Substitutions in a minibinder designed against a Sphingomonadaceae DUF6538 protein

The starting design was a 78-residue minibinder that set its β-strands against a DUF6538 domain-containing protein from Sphingomonadaceae. All structures and binding effects described here were computed, and none was measured.

Target sequence, possibly one domain of the protein: MLKMRLMTHVRRSSDGGFEVRIVVPPDLQSTVGKANLTKRLGRLSMLEANRRAAPVICHFQRVLEQARAGCDDVGPPAQTALPMSRGQT

Starting binder sequence: MRVMLFLVDPNGRVRAYLVEVKRLKDVLNSKTFRRIMRRYRGGRPTILHIKKYNFQVRIATKKGTVNIMAQIEESPPN

Structure prediction before any mutation:
Amino acid sequence: MLKMRLMTHVRRSSDGGFEVRIVVPPDLQSTVGKANLTKRLGRLSMLEANRRAAPVICHFQRVLEQARAGCDDVGPPAQTALPMSRGQT
Amino acid sequence: MRVMLFLVDPNGRVRAYLVEVKRLKDVLNSKTFRRIMRRYRGGRPTILHIKKYNFQVRIATKKGTVNIMAQIEESPPN
């Protein structure tokens, strides 16, 4: 009996599709503005779900890395303070 | 064991490769992995993690970041 293995962070959603979900560490939740980073992938085969999930996972990892750097890099620049809660892509 | 590699290029395009090895970390010495590294020669590779069932390597290149995500593909346990 053969069963495809889902990648880490890929889960089945309640509507029968797949999603990527990464928990935001508590220290970063105020910076990120969310407790979880999620992206629905749709109803796909498991192989396609994993394939589509890969770039999403990479993107979410970058979001968390930027949030951590943003927490350390709050001071500059002085001319325009960007509120973290307003974050724009 | 069989290991699926997902190569995510700087533009978000994904290529998938299947590699057969004895241990997950042996993928790093596989012909497929070496071919990928040759494609991105001049980049700076960093291993983000090696765990029991998966690993991730990131290559910083002039054109952006490339991610190689390995995941064990196996017959399901009962």

The binder met two parts of the target, an N-terminal loop (M1 to T8) and a helical surface (L47 to E65). Binder F6, V8, V14, N67, M69 and Q71 between them covered target M7 and the helical stretch from N50 to C58, and V14 also made a backbone hydrogen bond to target R51. Binder N54 and Q56 hydrogen-bonded to target T8 and Q61, respectively, while binder R58 and E74 formed salt bridges with target E65 and R5. Each variant below was made by substitution in the running best and compared with it.

1. The predicted outcome of E73Y+P77D was improved engagement of the target. On strand 5, binder E73 had only grazed target M4, whereas Y73 lay against L2, K3 and M4. Loop position 77 made no lasting contact as either residue. Binder Y53 and Q71 also gained contact with target R5, and binder R58 a hydrogen bond to target Q61. A broad ring covering the target's loop was a plausible cause, although the substitutions were not separated. Both were carried forward.

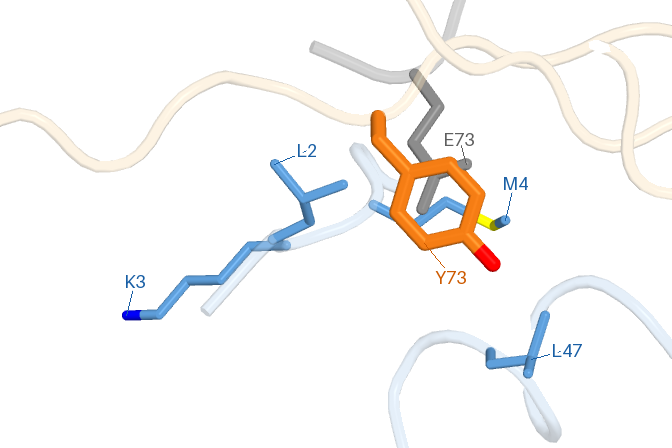
E73Y beside target L2, K3, M4 and L47, with the old side chain in gray, the new one in orange and target residues in blue. The close-ups each come from a single predicted structure, whose polar contacts are dashed; the text counts only contacts that most of the models share.

2. Introducing V8T+A16V gave looser predicted binding. On strand 1, binder V8 had rested on target A54, P55 and C58, and T8 kept only the latter two. On strand 2, V16 pressed more closely on target R51 than A16 had, while binder Y73 and E74 lost contact with target K3. A hydroxyl may have suited the nonpolar patch less well than valine's methyl, but A16V could also have contributed. Neither was kept.

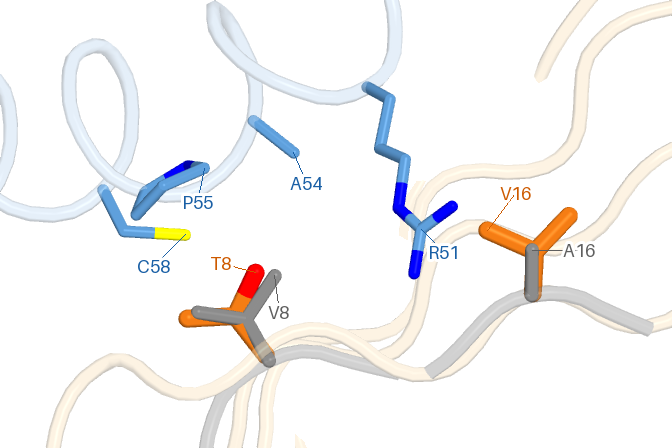
V8T and A16V with target R51, A54, P55 and C58.

3. For T32P+P76D, predicted affinity stayed about level with the running best. Binder position 32, in helix 2, had no sustained target contact before or after. In the C-terminal loop, binder P76 had leaned on target L2, which D76 only brushed, suggesting that this peripheral contact mattered little. The running best was unchanged.

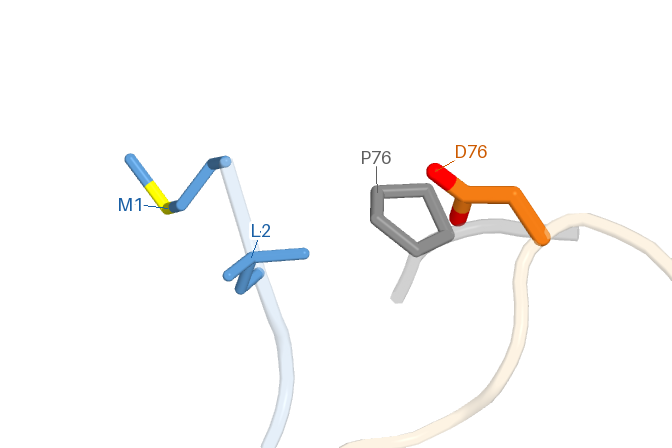
P76D beside target M1 and L2.

4. With Y53L+M69F in place, modelled binding was stronger than for the running best. Binder loop residue L53 touched target R5, as Y53 had. On strand 5, F69 retained the methionine's contacts with target M7, A54 and I57 and added C58. The larger, rigid ring probably filled this hydrophobic site more fully, though its share of the gain was not isolated. Both substitutions were adopted.

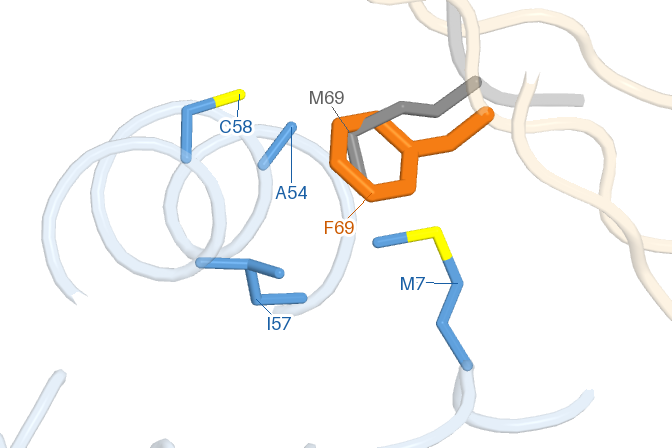
M69F among target M7, A54, I57 and C58.

5. F69G was scored as a much poorer predicted binder. Glycine removed the ring that had spanned target M7, A54, I57 and C58, and the variant could not be placed reliably on the target. Binder F69 thus appeared to be an anchor, although glycine may also have weakened the strand itself. F69 was retained.

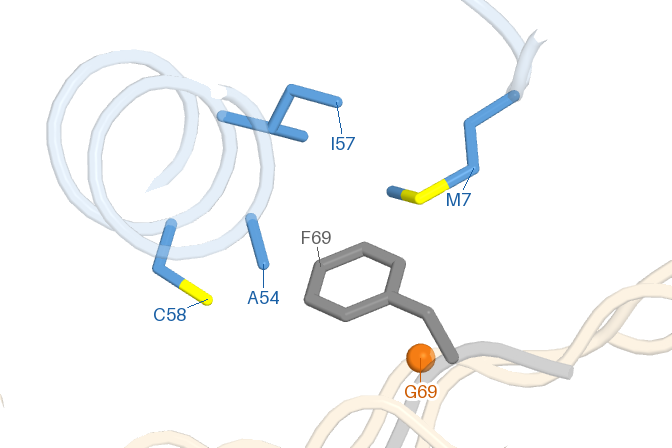
F69G with target M7, A54, I57 and C58.

6. The predicted outcome of Q56S+Q71L was a large loss of engagement. On strand 4, binder Q56 had hydrogen-bonded to target Q61, but the shorter serine made no lasting contact. On strand 5, Q71 had contacted target M4, R5 and M7, and L71 exchanged M4 for L6. Binder R58 also lost its bond to Q61, and binder R2 and M4 came away from target L2 and L47. Losing both bonds to Q61 may have been costly, but the substitutions could not be judged separately. The pair was discarded.

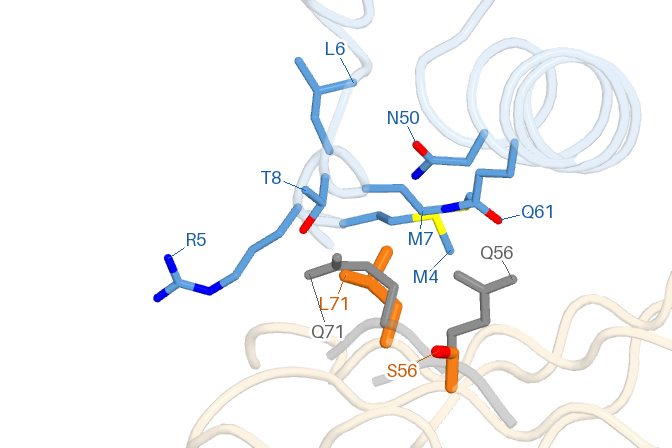
Q71L and Q56S with target M4, R5, L6, M7, T8, N50 and Q61.

7. Introducing E74R gave tighter predicted binding. Binder loop residue E74 had formed a backbone-to-backbone hydrogen bond with target K3, and had both lain along and salt-bridged target R5. R74 kept the backbone bond and the packing, but put a positive charge beside R5, and binder L53 lost contact with that residue. Arginines can stack despite their like charges, yet the contacts did not explain the gain. E74R was carried forward.

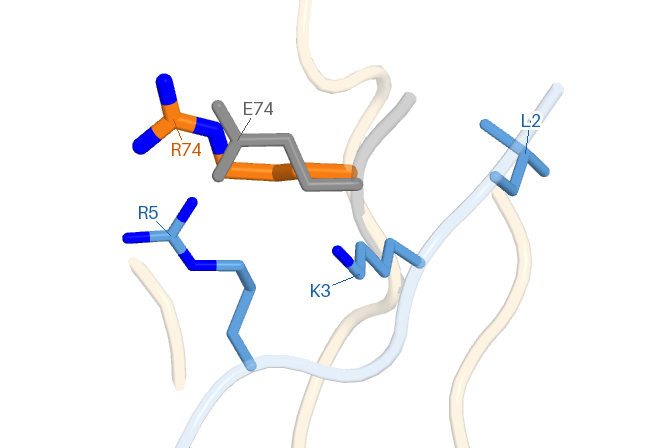
E74R beside target L2, K3 and R5.

8. For H49N, predicted affinity was essentially that of the running best. Neither side chain at this strand 3 position engaged the target consistently, which fitted the neutral result. Binder F6 picked up a contact with target M4 without evident benefit. H49 was retained.

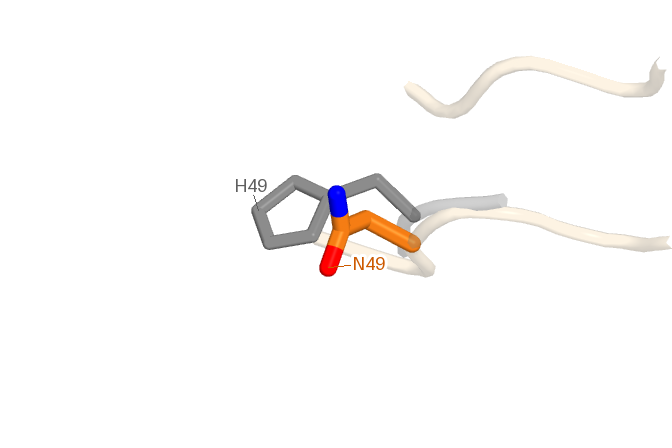
H49N, with no target residue near enough to be drawn.

9. With R58N in place, modelled binding was far weaker than for the running best. From strand 4, binder R58 had hydrogen-bonded to target Q61 and salt-bridged E65. N58 did neither and merely grazed target M4 in a shifted pose, in which binder R2 and Y73 left target L2 and binder Q71 left target R5. Arginine's reach and charge presumably helped hold the binder in register along the helix. The substitution was rejected.

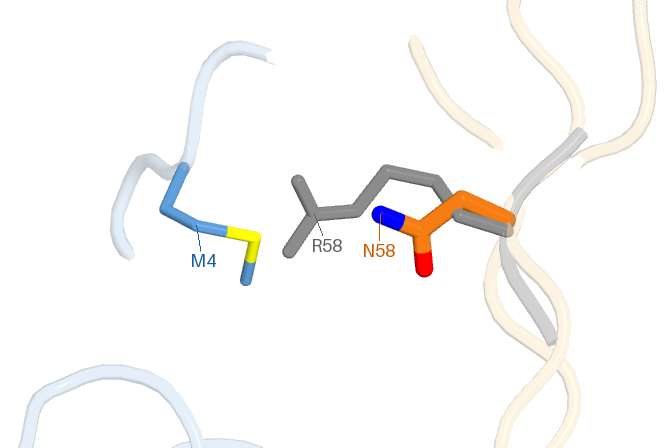
R58N near target M4, with the earlier binder laid onto the variant's pose.

10. A60E+R74E was scored as a poorer predicted binder. Binder position 60, on strand 4, stayed clear of the target. Restoring E74 brought back the salt bridge to target R5, kept the backbone bond to K3 and added packing against K3, while binder P76 gained contact with target L2. These contacts did not account for the decline, but it agreed with the preference for arginine in variant 7. An effect of A60E could not be excluded, and neither substitution was kept.

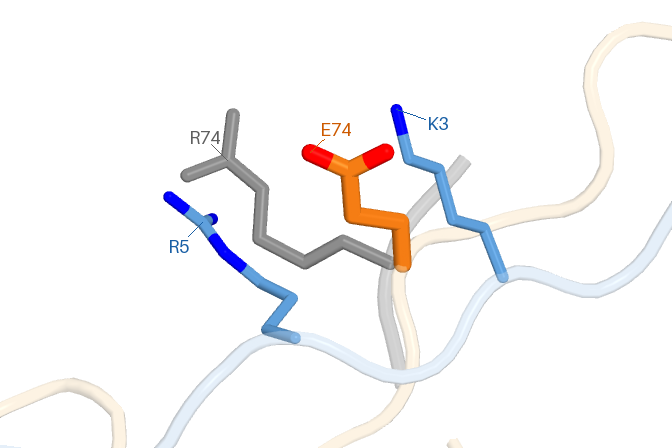
R74E beside target K3 and R5, with the earlier binder laid onto the variant's pose.

11. The predicted outcome of F6L was a large loss of engagement. On strand 1, binder F6 had sat among target M7, L47, N50 and R51. Leucine kept three of these but missed L47, and the binder took up a different pose. Hydrophobicity alone therefore seemed insufficient at a site that probably needed the size and flat shape of the phenyl ring. F6 was retained.

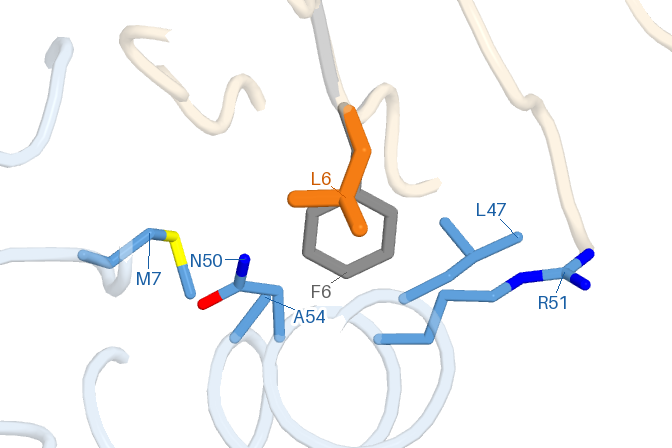
F6L with target M7, L47, N50, R51 and A54, the earlier binder being laid onto the variant's pose.

12. Introducing F69I+S75M gave much looser predicted binding. Binder F69 had covered target M7, A54, I57 and C58, whereas loop residue S75 had only skimmed target M1 and L2. The variant yielded no dependable pose, so its contacts could not be assessed. Given variant 5, the likelier cause was the short, branched isoleucine failing to fill the ring's place, though S75M was not tested alone. Both were discarded.

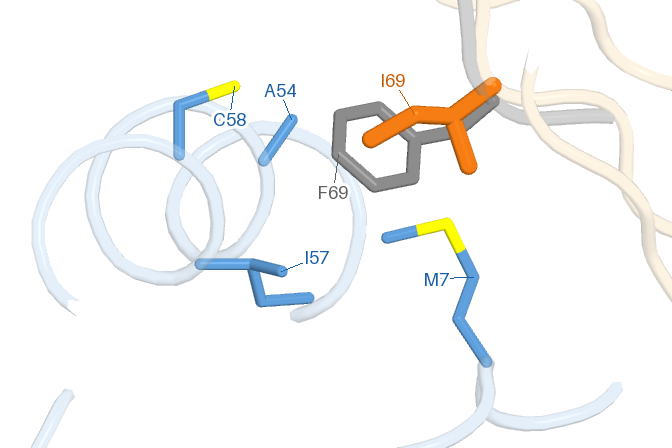
F69I with target M7, A54, I57 and C58, the variant being laid onto the earlier design's pose.

13. For Q56T+R74D, predicted affinity fell far below the running best. Like serine before it, binder T56 failed to reach target Q61. D74 lost the backbone bond to target K3 and the packing on R5, and only brushed L2, K3 and M4. Binder L53 regained target R5, while binder Q71 lost target M4. Both new side chains may have been too short, and either could have driven the loss. The running best was unchanged.

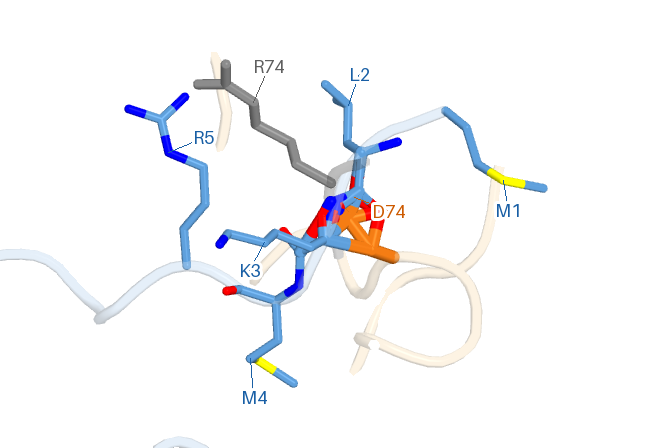
R74D beside target M1, L2, K3, M4 and R5.

14. With F6Q in place, modelled binding was far weaker than for the running best. A flexible polar amide replaced the ring that had contacted target M7, L47, N50 and R51, and no reliable placement of the binder emerged. Together with F6L, this suggested that binder F6 was another anchor. The substitution was rejected.

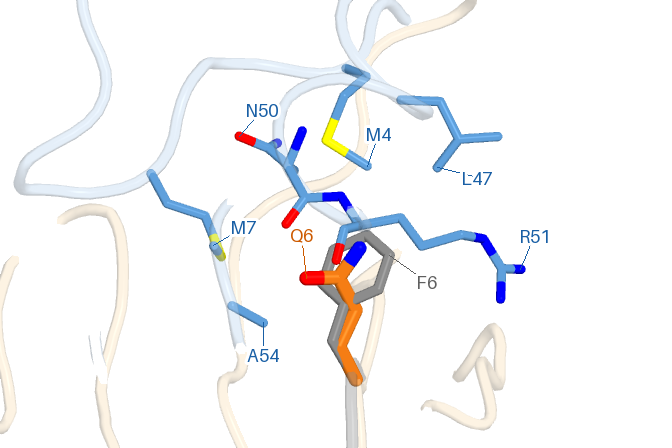
F6Q with target M4, M7, L47, N50, R51 and A54, the variant being laid onto the earlier design's pose.

15. F6Y+Q71M was scored as a much poorer predicted binder. Binder Y6 kept target M7 and N50 but lost L47 and R51. M71, like the earlier leucine, traded target M4 for L6, and it lacked the hydrogen bond that Q71 made to the backbone of target R5 in this comparison. Binder R74 lost its backbone bond to target K3, and binder R2 and M4 left target L2 and L47. The added hydroxyl, the missing amide or both may have been responsible. Neither substitution was kept.

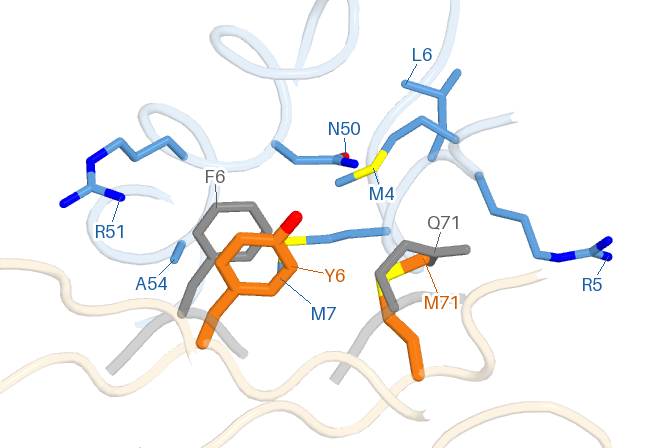
F6Y and Q71M with target M4, R5, L6, M7, N50, R51 and A54.

16. The predicted outcome of A16K+L48I was improved engagement. Binder A16 had been in marginal contact with target R51, and K16 lightly touched both L47 and R51. On strand 3, binder I48 grazed target Q61 just as L48 had, and binder R2 lost contact with target L2. Isoleucine generally favors β-strands and might have steadied the fold, but the contacts offered no clear explanation. Both substitutions were carried forward.

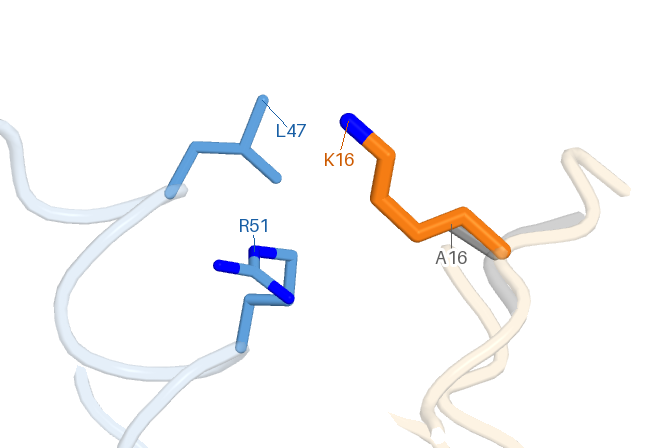
A16K beside target L47 and R51.

17. Introducing Q71Y gave much looser predicted binding. Binder Q71 had nestled against target M4, R5 and M7, whereas Y71 lay on target C58 in a shifted pose. Binder M4 lost target M4 and L47, and binder F6 also lost L47. The tyrosine was apparently not accommodated beside the target's loop in the original arrangement. Q71 was retained.

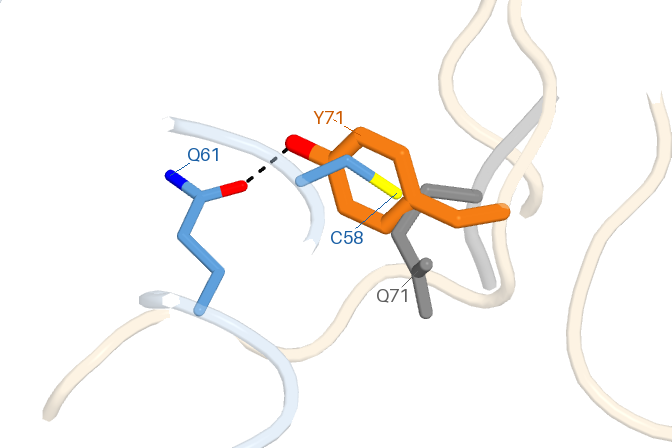
Q71Y with target C58 and Q61, the earlier binder being laid onto the variant's pose.

18. For Q71E, predicted affinity fell far below the running best. Binder E71 gave up the glutamine's contacts with target M4, R5 and M7 and formed a salt bridge with target R51 in a different pose. Because glutamate is nearly the same size as glutamine, the loss probably reflected its charge or its inability to donate a side-chain hydrogen bond. The substitution was rejected.

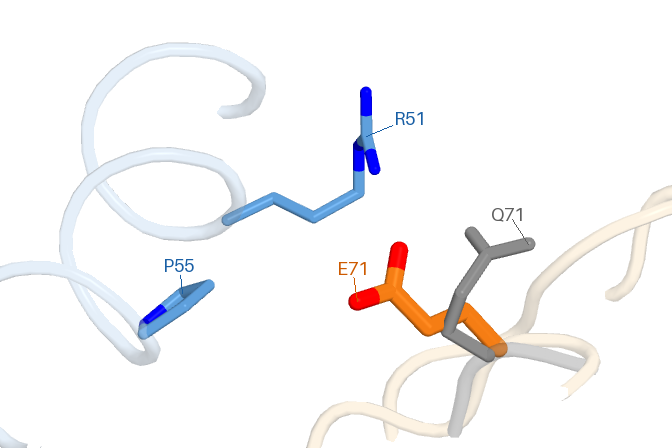
Q71E with target R51 and P55, the earlier binder being laid onto the variant's pose.

19. With V8S+Q71F in place, modelled binding was weaker than for the running best. Binder S8 only skimmed target A54, P55 and C58, where valine had fitted closely. F71 kept target M4 and M7, lost R5 and reached L47 and N50. Binder M1 and L53 gained target L2 and R5, and binder N54 bonded to the backbone of target L6, but binder M4, F6 and Y73 lost target M4, M7 and L2, respectively. The decline was milder than in the other variants replacing Q71, perhaps because the ring found alternative packing, and could not be assigned to either substitution. Neither was kept.

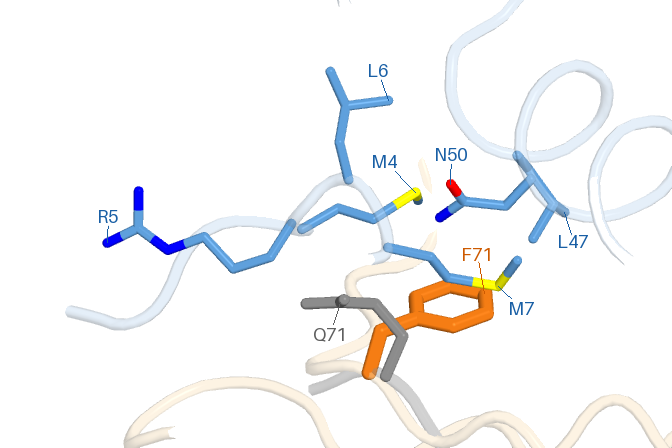
Q71F with target M4, R5, L6, M7, L47 and N50.

The best design overall was variant 16, which carried A16K+L48I+Y53L+M69F+E73Y+E74R+P77D. It had a confidently modelled interface and was predicted to bind far better than the starting design.

Final binder sequence: MRVMLFLVDPNGRVRKYLVEVKRLKDVLNSKTFRRIMRRYRGGRPTIIHIKKLNFQVRIATKKGTVNIFAQIYRSPDN

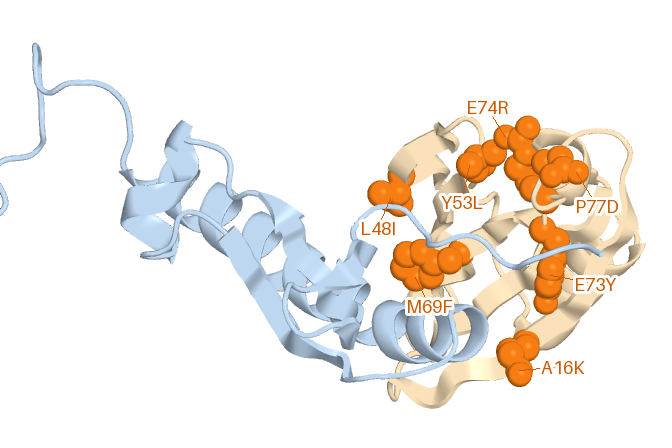
The whole final complex, with the target in pale blue, the binder in pale orange and side chains that differ from the start as orange spheres.

The predictions favored a hydrophobic center built on two binder phenylalanines flanking target M7, with F6 also against target L47, N50 and R51, and F69 against target A54, I57 and C58. Every variant that replaced either ring fared far worse, whether with a smaller residue or, at position 6, a more polar one. A small nonpolar residue, valine, appeared preferable at binder position 8 over target A54, P55 and C58, although threonine and serine were tried only alongside other substitutions.

Around this center, the predictions favored long polar side chains. Binder R58 reached target Q61 and E65, and binder Q56 bonded to Q61, with the evidence for Q56 coming only from paired substitutions. Along the target's N-terminal loop, they favored neutral glutamine at binder position 71 over the aliphatic, aromatic and acidic residues tried, arginine at 74 with its backbone bond to target K3, and probably an aromatic residue at 73 across target L2 to M4. Binder positions 32, 49 and 76 tolerated the changes made. The changes to avoid, on these predictions, were shrinking the aromatic anchors, shortening the side chains that reached Q61 and E65, and adding acids at 71 or 74 merely because the target offered arginines, since those salt bridges accompanied weaker modelled binding.